Side-chain substitutions in a nanobody directed at an HMA domain

The target was an HMA domain-containing protein from Mycoplasmatota.

Target sequence: MPVMYVSLKGLMHCTSCMTTIENALYSAGATHFDYDLGNKMGKIVFDDKNTNEIKLVDAVKHLGYDLDVLEMDEETE

Starting nanobody, numbered sequentially along the chain: QVQLQESGGGLVQAGGSLRLSCAASGNISRPPLIGWYRQAPGKEREFVAAISRLGKEKYADSVKGRFTISRDNAKNTVYLQMNSLKPEDTAVYYCASPFRDYWGQGTQVTVSS

Folding the sequences together gives this model.
């Protein structure tokens, strides 16, 4: 499954902000989201049959947060 | 499996420079993001810098302009060039891959005034 590693860019980073981002990613078709507020990075796993990197980035951007893609990779289930 | 080994730590005077190395070994079919973290006595471990496979860099605000991360893919080695060192940079420095549960043993950096 595709894996998207991102830099979490945006205005404020707080617990409620990350919950909002997480919900938007799952609603846009992510199957897994892991993040680290210390380095402001995220790992997003998704099925490319159901969504893509553009849809996932756009879903978060509409909330006022930018995902800057650092690297794309693949994980086996 | 992937193994990470830090080196290059030592004692240096304030204003000085050090270069840390993180050598990656083992079966590496797709080397991931590599980051540097540090932990001072009595403090939590904090992020310092990271570099992606394609050379995209990320820095903590506290080190921007002083530290430079770089990567030699032929040697599977990531470097942290630390310039203009301050006593508050004193810590054990670790390399790790973000989102992978692996940490080296660390290398001590001590900056004296």
């Amino acid at each position: 499954m595709p894996v998207m590693y991102v830099s979490l860019k945006g205005l404020m980073h707080c617990t409620s902000c990350m919950t909002t981002i997480e919900n938007a990613l799952y609603s846009a078709g992510a199957t897994h989201f892991d993040y680290d507020l210390g380095n402001k990075m995220g790992k997003i796993v998704f099925d490319d049959k159901n969504t893509n990197e553009i849809k996932l980035v756009d879903a978060v951007k509409h909330l006022g947060y930018d995902l800057d893609v650092l690297e794309m990779d693949e994980e086996t289930e | 499996q992937v193994q990470l080994q830090e080196s290059g730590g030592g004692l240096v005077q304030a204003g000085g420079s050090l270069r840390l190395s993180c050598a990656a070994s083992g079966n590496i079919s797709r080397p991931p993001l590599i980051g540097w973290y540090r932990q001072a006595p009595g403090k939590e471990r904090e992020f310092v810098a990271a570099i992606s496979r394609l050379g995209k860099e990320k820095y903590a605000d506290s080190v921007k302009g002083r530290f430079t991360i770089s990567r030699d893919n032929a040697k599977n080695t990531v470097y942290l060039q630390m310039n203009s060192l301050k006593p508050e940079d004193t810590a054990v420095y670790y390399c790790a891959s973000p989102f992978r549960d692996y940490w080296g043993q660390g290398t001590q950096v001590t900056v004296s005034s």

None of these binders was made or assayed; all structures and binding effects are computational predictions.

The first candidate carried p.Phe99Gly in CDR3 of the starting nanobody, which served as the template. Phe99 had packed against target residues Tyr5, Asp34, Tyr35, Asp36, Met41, Gly42 and Lys43. Predicted affinity was far lower, and the template was kept. No reliable binding pose emerged, suggesting that the ring, which glycine lacks, anchored the nanobody on the target's strands.

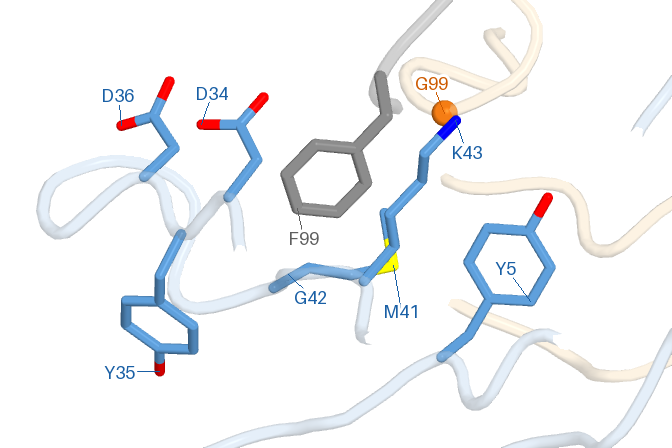
The p.Phe99Gly site, with the old side chain in gray, the new residue in orange and target residues, including Tyr5, Met41 and Lys43, in blue. Throughout, dashed lines are the polar contacts of just the one model drawn; a bond that most other predictions lack is treated as absent in the text.

The substitution p.Pro98Ile altered the neighboring CDR3 residue, which lay against the target's Met41. This candidate was a better predicted binder and became the template. Ile98 still touched Met41, while binder residues Pro32, Ala50 and Ser52 gained packing on the target's Tyr5, Met41 and Leu70, respectively. Binder Lys56 lost its salt bridge to target Asp68 and its hydrogen bond to the Val69 backbone. A slightly reseated nanobody with broader nonpolar contact may have outweighed these losses.

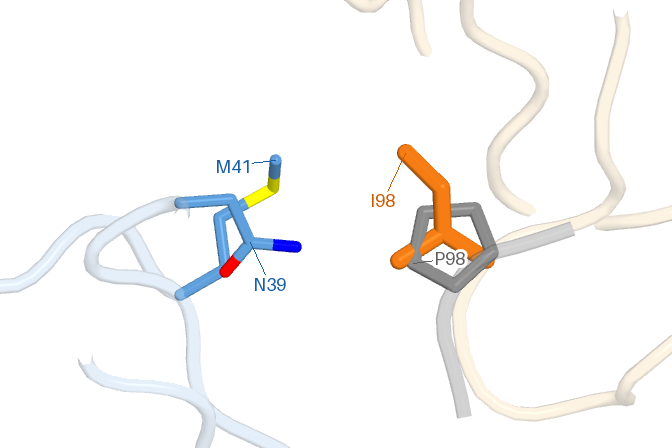
The p.Pro98Ile substitution beside target Asn39 and Met41.

Next, p.Leu33Tyr was combined with p.Phe99Asn. Leu33 of CDR1 had rested on the target's Tyr5 and Leu70, and Phe99 on the patch around Tyr5 and Gly42. The pair gave a much poorer predicted binder and was discarded. The complex could not be modelled with confidence. Exchanging the anchoring ring for a small polar amide might have sufficed, leaving the effect of Tyr33 unknown.

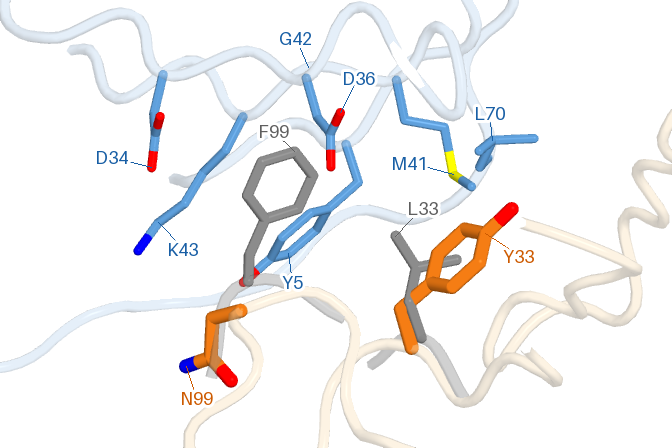
The p.Leu33Tyr and p.Phe99Asn variant overlaid on the template's pose, with target Tyr5, Met41, Lys43 and Leu70.

With p.Phe99Ile, the ring covering the target's Tyr5, Asp34, Tyr35 and Met41 to Lys43 was exchanged for a branched aliphatic group. Predicted affinity was again much lower, so Phe99 stayed. The lack of a dependable pose implied that hydrophobicity was not enough and that the site needed a broad, flat side chain.

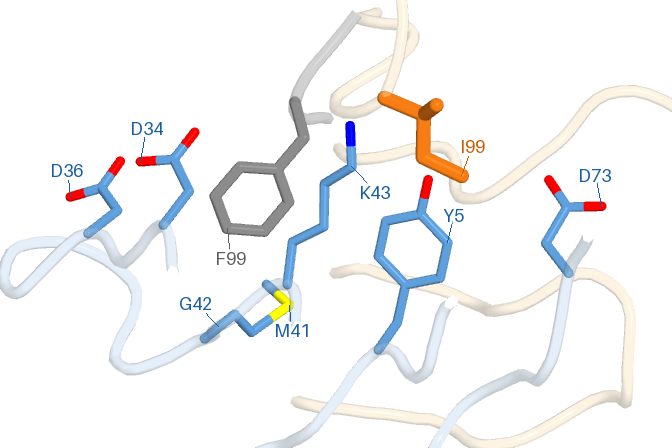
The p.Phe99Ile variant overlaid on the template's pose, near target Tyr5, Asp34, Met41 and Lys43.

Another candidate paired p.Phe99Leu, on that same patch, with p.Leu54Ile in CDR2, where Leu54 had packed on the target's Glu71 and bonded to it through the backbone. It was a far poorer predicted binder and was dropped. Leu99 reached only Tyr5, Gly42 and Lys43 of the target, and Ile54 kept the hydrogen bond without the packing. Binder Lys56 regained its salt bridge to target Asp68, but this apparently could not offset the reduced coverage.

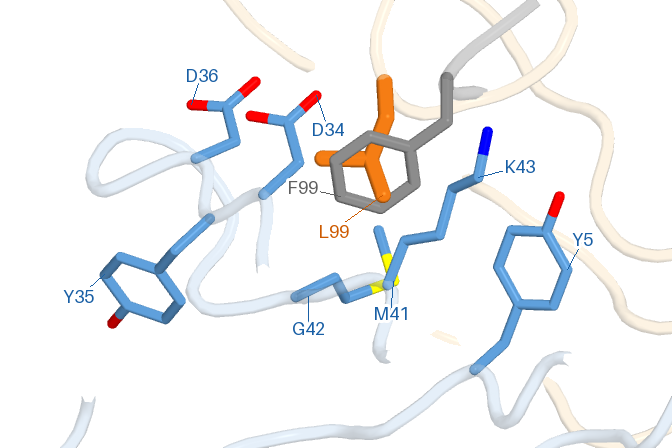
The p.Phe99Leu substitution among target Tyr5, Asp34, Tyr35, Met41 and Lys43.

In CDR1, p.Pro32Lys replaced a proline that touched the target's Tyr5 and Asp73. The result was a far lower predicted affinity, and the template stood. Lys32 packed on Glu71 and Asp73 and formed a salt bridge with the latter, but left Tyr5. Meanwhile, binder Arg53 lost its bonds to target Asp73 and the Met72 backbone, and binder Leu54 its packing on Glu71. The lysine seemingly competed for a carboxylate that CDR2 already used.

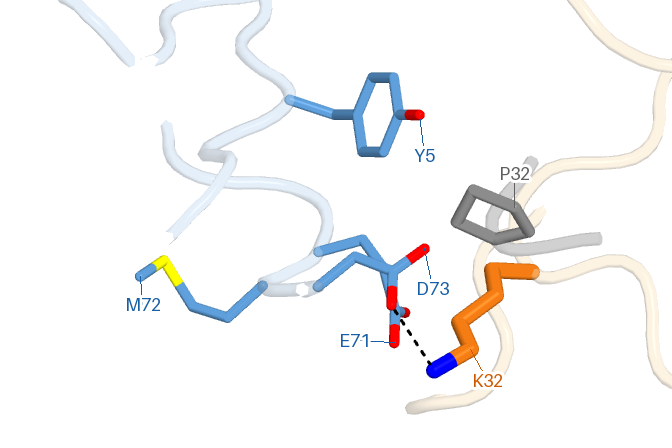
The p.Pro32Lys substitution with target Tyr5, Glu71, Met72 and Asp73.

The substitutions p.Lys56Pro and p.Lys58Ile were made together in CDR2. Lys56 had lain on the target's Leu70, while Lys58 had hydrogen-bonded to Ser7 and packed along Lys40 and Met41. Predicted affinity was markedly lower, and neither was retained. Pro56 only grazed Leu70; Ile58 touched Met41 and Leu70 but lost Ser7 and Lys40. Binder Arg53 also released the target's Met72 backbone. Either the missing amine or proline's constraint on the backbone could have been responsible.

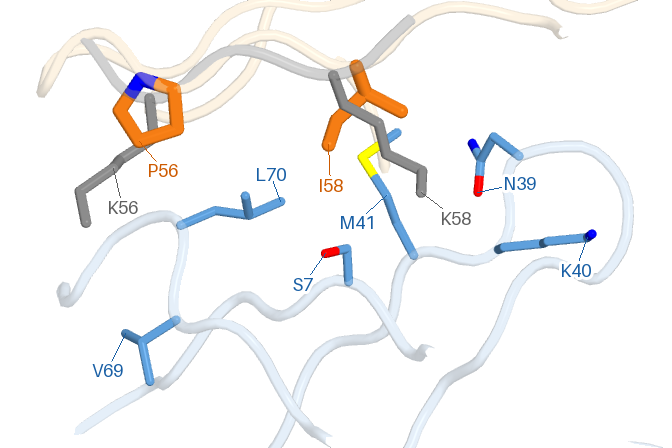
The p.Lys56Pro and p.Lys58Ile substitutions near target Ser7, Lys40, Met41 and Leu70.

On its own, p.Lys58Trp put an indole in place of the lysine that contacted the target's Ser7, Lys40 and Met41. This made a much poorer predicted binder, and Lys58 remained. No credible pose was obtained, perhaps because a rigid, bulky ring could not follow the path of a slender chain to the serine hydroxyl.

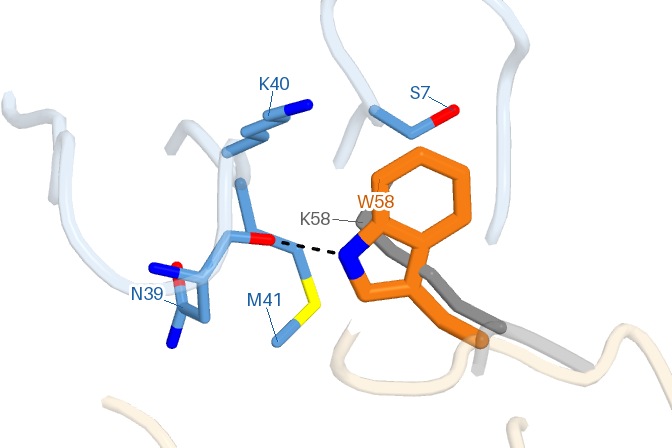
The p.Lys58Trp substitution beside target Ser7, Asn39, Lys40 and Met41.

Adjacent CDR2 residues were changed by p.Leu54Arg and p.Gly55Gln. Leu54 had engaged the target's Glu71 through packing and a backbone hydrogen bond, whereas Gly55 had no consistent partner. Predicted affinity was higher, and both substitutions entered the template. Arg54 preserved the leucine's contacts and Gln55 added none, so the contacts did not explain the gain. A positive charge near this acidic strand may have helped, although the two substitutions were not separated.

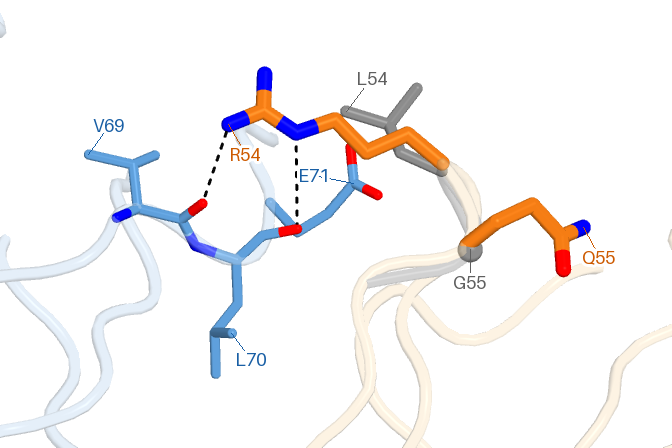
The p.Leu54Arg and p.Gly55Gln substitutions beside target Val69, Leu70 and Glu71.

The candidate with p.Glu57Thr altered a CDR2 residue that had no persistent contact with the target. Predicted affinity was essentially unchanged, and the template kept Glu57. Thr57 merely brushed the target's Leu70, consistent with a peripheral position.

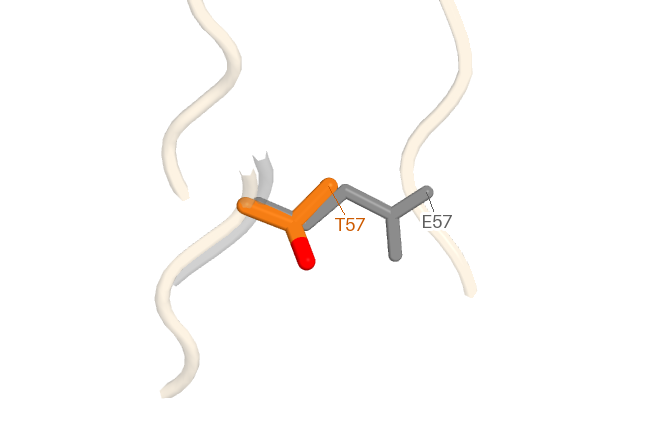
The p.Glu57Thr site, with no target residue near enough to be drawn.

Subsequently, p.Leu33Arg was coupled with p.Arg53Lys. Leu33 had packed on the target's Tyr5 and Leu70. Arg53, in CDR2, had formed salt bridges with target Glu71 and Asp73, packed on Glu71, and made hydrogen bonds from its own backbone to Glu71 and to the backbone of Met72. The candidate was a far poorer predicted binder and was set aside. Its placement on the target was uncertain. Burying a charge at the nonpolar position 33 was a plausible cause, though the shorter side chain at 53 might have contributed.

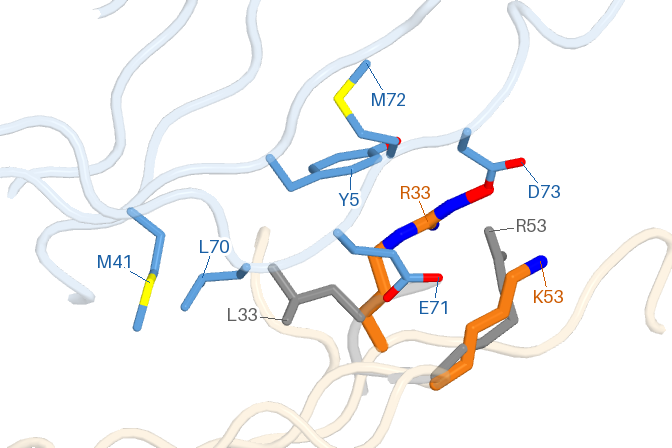
The p.Leu33Arg and p.Arg53Lys substitutions with target Tyr5, Leu70, Glu71 and Asp73.

The pair p.Ala50Ile and p.Arg53Ser changed a small CDR2 residue resting on the target's Met41 and the arginine spanning Glu71 to Asp73. Much lower predicted affinity left the template as it was. Ile50 still met Met41 and Ser53 hydrogen-bonded to Glu71, but the arginine's salt bridges were gone. Binder residues Phe47, Lys58 and Phe99 lost contact with target Met41, Ser7 and Tyr35, respectively, although binder Lys56 recovered Asp68. Lost charge pairing and crowding around Met41 were both possible causes.

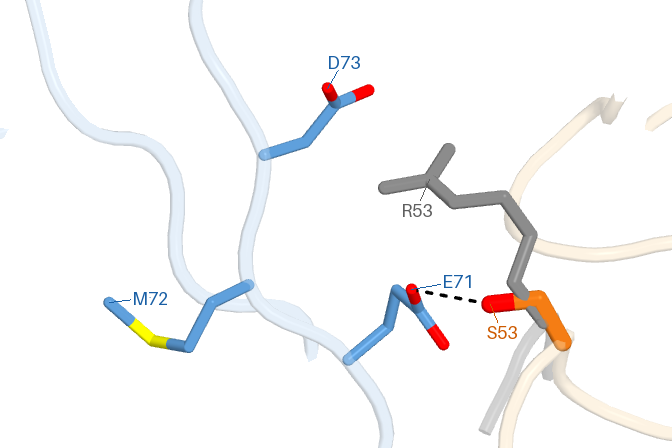
The p.Arg53Ser substitution facing target Glu71, Met72 and Asp73.

Two basic residues were interchanged by p.Arg53Lys and p.Lys56Arg, the former on the target's Glu71 to Asp73 and the latter on Leu70. This candidate was neither a better nor a poorer predicted binder to any clear degree, and it was not adopted. Arg56 packed on Leu70 as before. Lys53 kept the Asp73 salt bridge and the packing and backbone bond at Glu71, but lacked the Glu71 salt bridge and the Met72 bond. Its apparent tolerance pointed to Arg33 as the likelier problem in the earlier pairing.

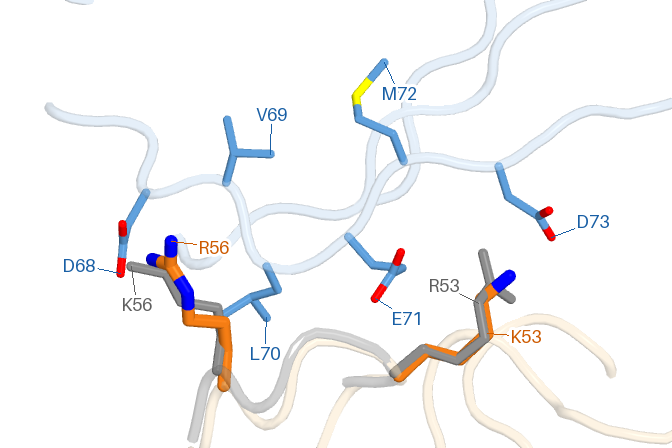
The p.Arg53Lys and p.Lys56Arg substitutions along target Asp68 to Asp73.

A further candidate combined p.Lys56Ile with p.Arg100Ser. Lys56 had packed on the target's Leu70, and Arg100 of CDR3 had only skimmed Tyr5 and Asp73. It was a better predicted binder, and both substitutions were carried forward as the new template. Ile56 maintained the Leu70 contact, while Ser100 had no regular partner. An aliphatic group may have suited the leucine better than a flexible, charged chain, but removal of Arg100 could also have mattered.

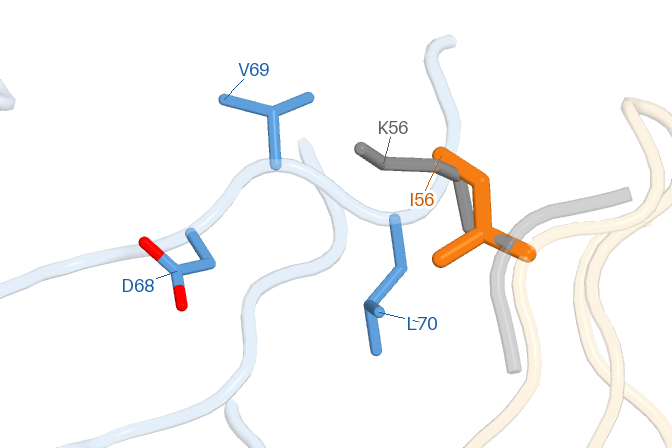
The p.Lys56Ile substitution beside target Asp68, Val69 and Leu70.

The substitutions p.Ser52Lys and p.Arg54Ala both fell in CDR2. Ser52 had packed on the target's Leu70 and hydrogen-bonded to its backbone. In this template, Arg54 formed a salt bridge with target Glu71 in addition to its earlier contacts. Predicted affinity was far lower, and both were rejected. No convincing complex resulted; lysine may have been too long for the serine's place, while alanine removed a charge pair.

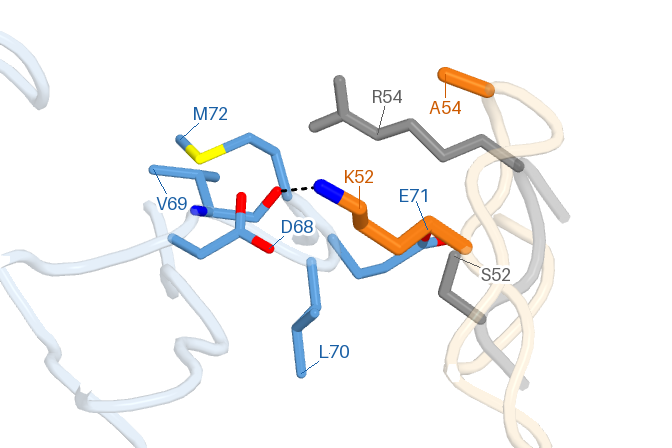
The p.Ser52Lys and p.Arg54Ala substitutions near target Leu70, Glu71 and Met72.

With p.Phe99Trp, a larger aromatic replaced the ring lying on the target's Tyr5, Asp34 to Asp36 and Met41 to Lys43. This was a poorer predicted binder, though less severely so than the other variants at this position, and Phe99 was retained. Trp99 covered the same patch except for Met41, and binder Ser52 stopped packing on target Leu70. An aromatic face thus seemed to suit the site, with phenylalanine the closer fit.

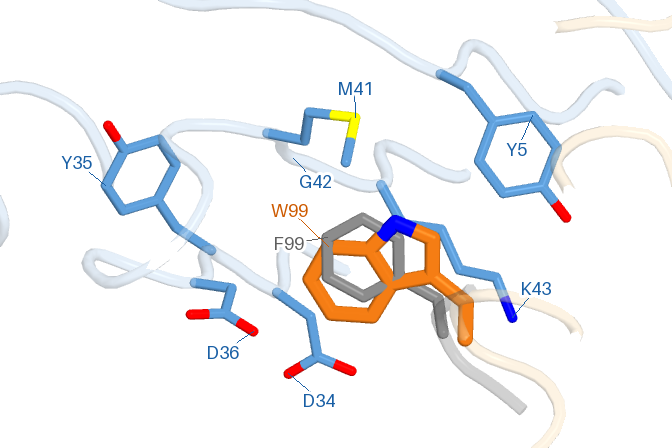
The p.Phe99Trp substitution among target Tyr5, Asp34, Asp36, Met41 and Lys43.

In another candidate, p.Ser52Asn accompanied p.Lys58Met, altering the serine on the target's Leu70 and the lysine on Ser7, Lys40 and Met41. Predicted affinity was much lower, so the template persisted. Asn52 kept only the bond to the Leu70 backbone, and Met58 packed on Met41 and Leu70 without reaching Ser7. Binder Arg54 traded its backbone bond with Glu71 for a bond to the Leu70 backbone, and binder Leu33 and Ala50 parted from Leu70 and Met41, respectively. Binder Lys64 also approached the like-charged target Lys9. Together, these changes suggested a shifted, less complementary fit.

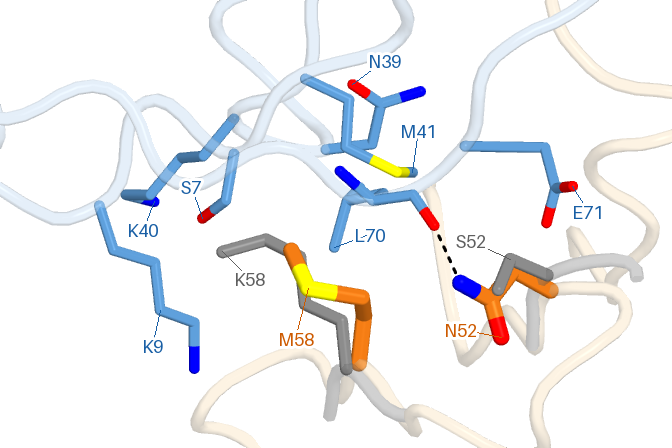
The p.Ser52Asn and p.Lys58Met substitutions with target Ser7, Lys40, Met41 and Leu70.

The combination of p.Pro32Tyr and p.Phe99Asp replaced the proline touching the target's Tyr5 and Asp73 and the ring covering Tyr5, Asp34 to Asp36 and Met41 to Lys43. A far poorer predicted binder resulted and was not pursued. The pose was unreliable. Aspartate probably both emptied the aromatic site and brought negative charge toward target Asp34 and Asp36, obscuring any effect of Tyr32.

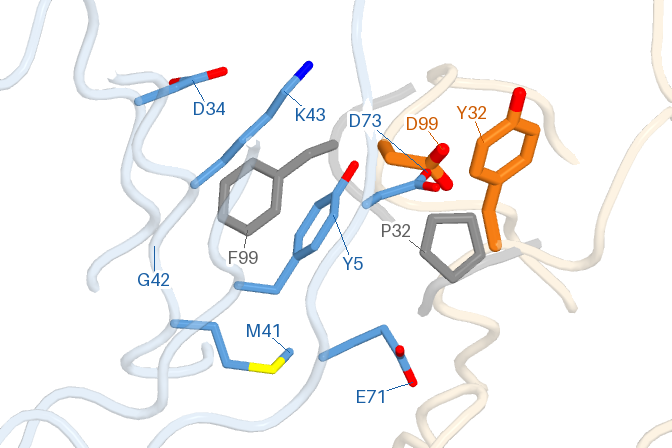
The p.Pro32Tyr and p.Phe99Asp variant overlaid on the template's pose, with target Tyr5, Asp34, Lys43 and Asp73.

The substitution p.Pro32Val was joined by p.Lys58Thr. Pro32 had contacted the target's Tyr5 and Asp73, and Lys58 its Ser7, Lys40 and Met41. Predicted affinity was much lower, and the template was unchanged. Val32 kept the proline's partners and added Glu71, but Thr58 reached only Met41. Binder Arg53 lost its Glu71 packing and Met72 bond, and Arg54 its Glu71 salt bridge. Either the shorter residue at 58 or disturbance of CDR2 by valine could account for the decline.

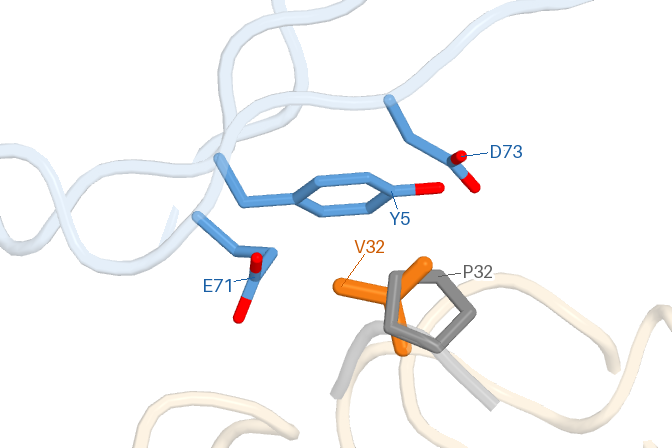
The p.Pro32Val substitution beside target Tyr5, Glu71 and Asp73.

The best design overall carried p.Leu54Arg, p.Gly55Gln, p.Lys56Ile, p.Pro98Ile and p.Arg100Ser. It was a far better predicted binder than the starting nanobody, with a confidently modelled interface.

Its sequence was: QVQLQESGGGLVQAGGSLRLSCAASGNISRPPLIGWYRQAPGKEREFVAAISRRQIEKYADSVKGRFTISRDNAKNTVYLQMNSLKPEDTAVYYCASIFSDYWGQGTQVTVSS

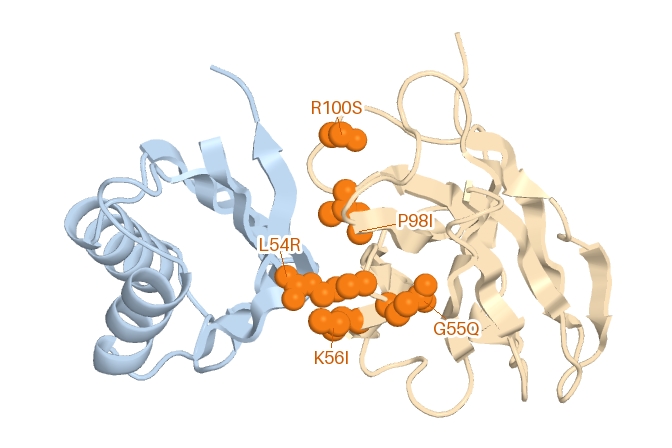
The whole complex, with the target in pale blue, the binder in pale orange and side chains differing from the start as orange spheres.

The predictions favored a binder that covered the target's strands with closely fitting nonpolar groups and met the acidic Glu71 and Asp73 with positive charge. Phenylalanine was preferred at binder position 99, over the patch around target Tyr5 and Gly42. Binder Leu33, Phe47, Ala50 and Ile98 surrounded target Met41, while framework Tyr37 hydrogen-bonded to Asn39, although Tyr37 and Phe47 were never varied. Target Leu70 was best served by a small serine at 52 and isoleucine at 56. Basic residues were favored at binder positions 53 and 54, with lysine apparently acceptable at 53, as were proline at 32 and a lysine at 58 able to reach target Ser7.

The predictions argued against nonaromatic or larger residues at 99, replacement of Lys58, and a lysine at 32 that intruded on Arg53's partners. Larger side chains at 33, 50 and 52 also appeared best avoided, though that inference rested entirely on paired substitutions.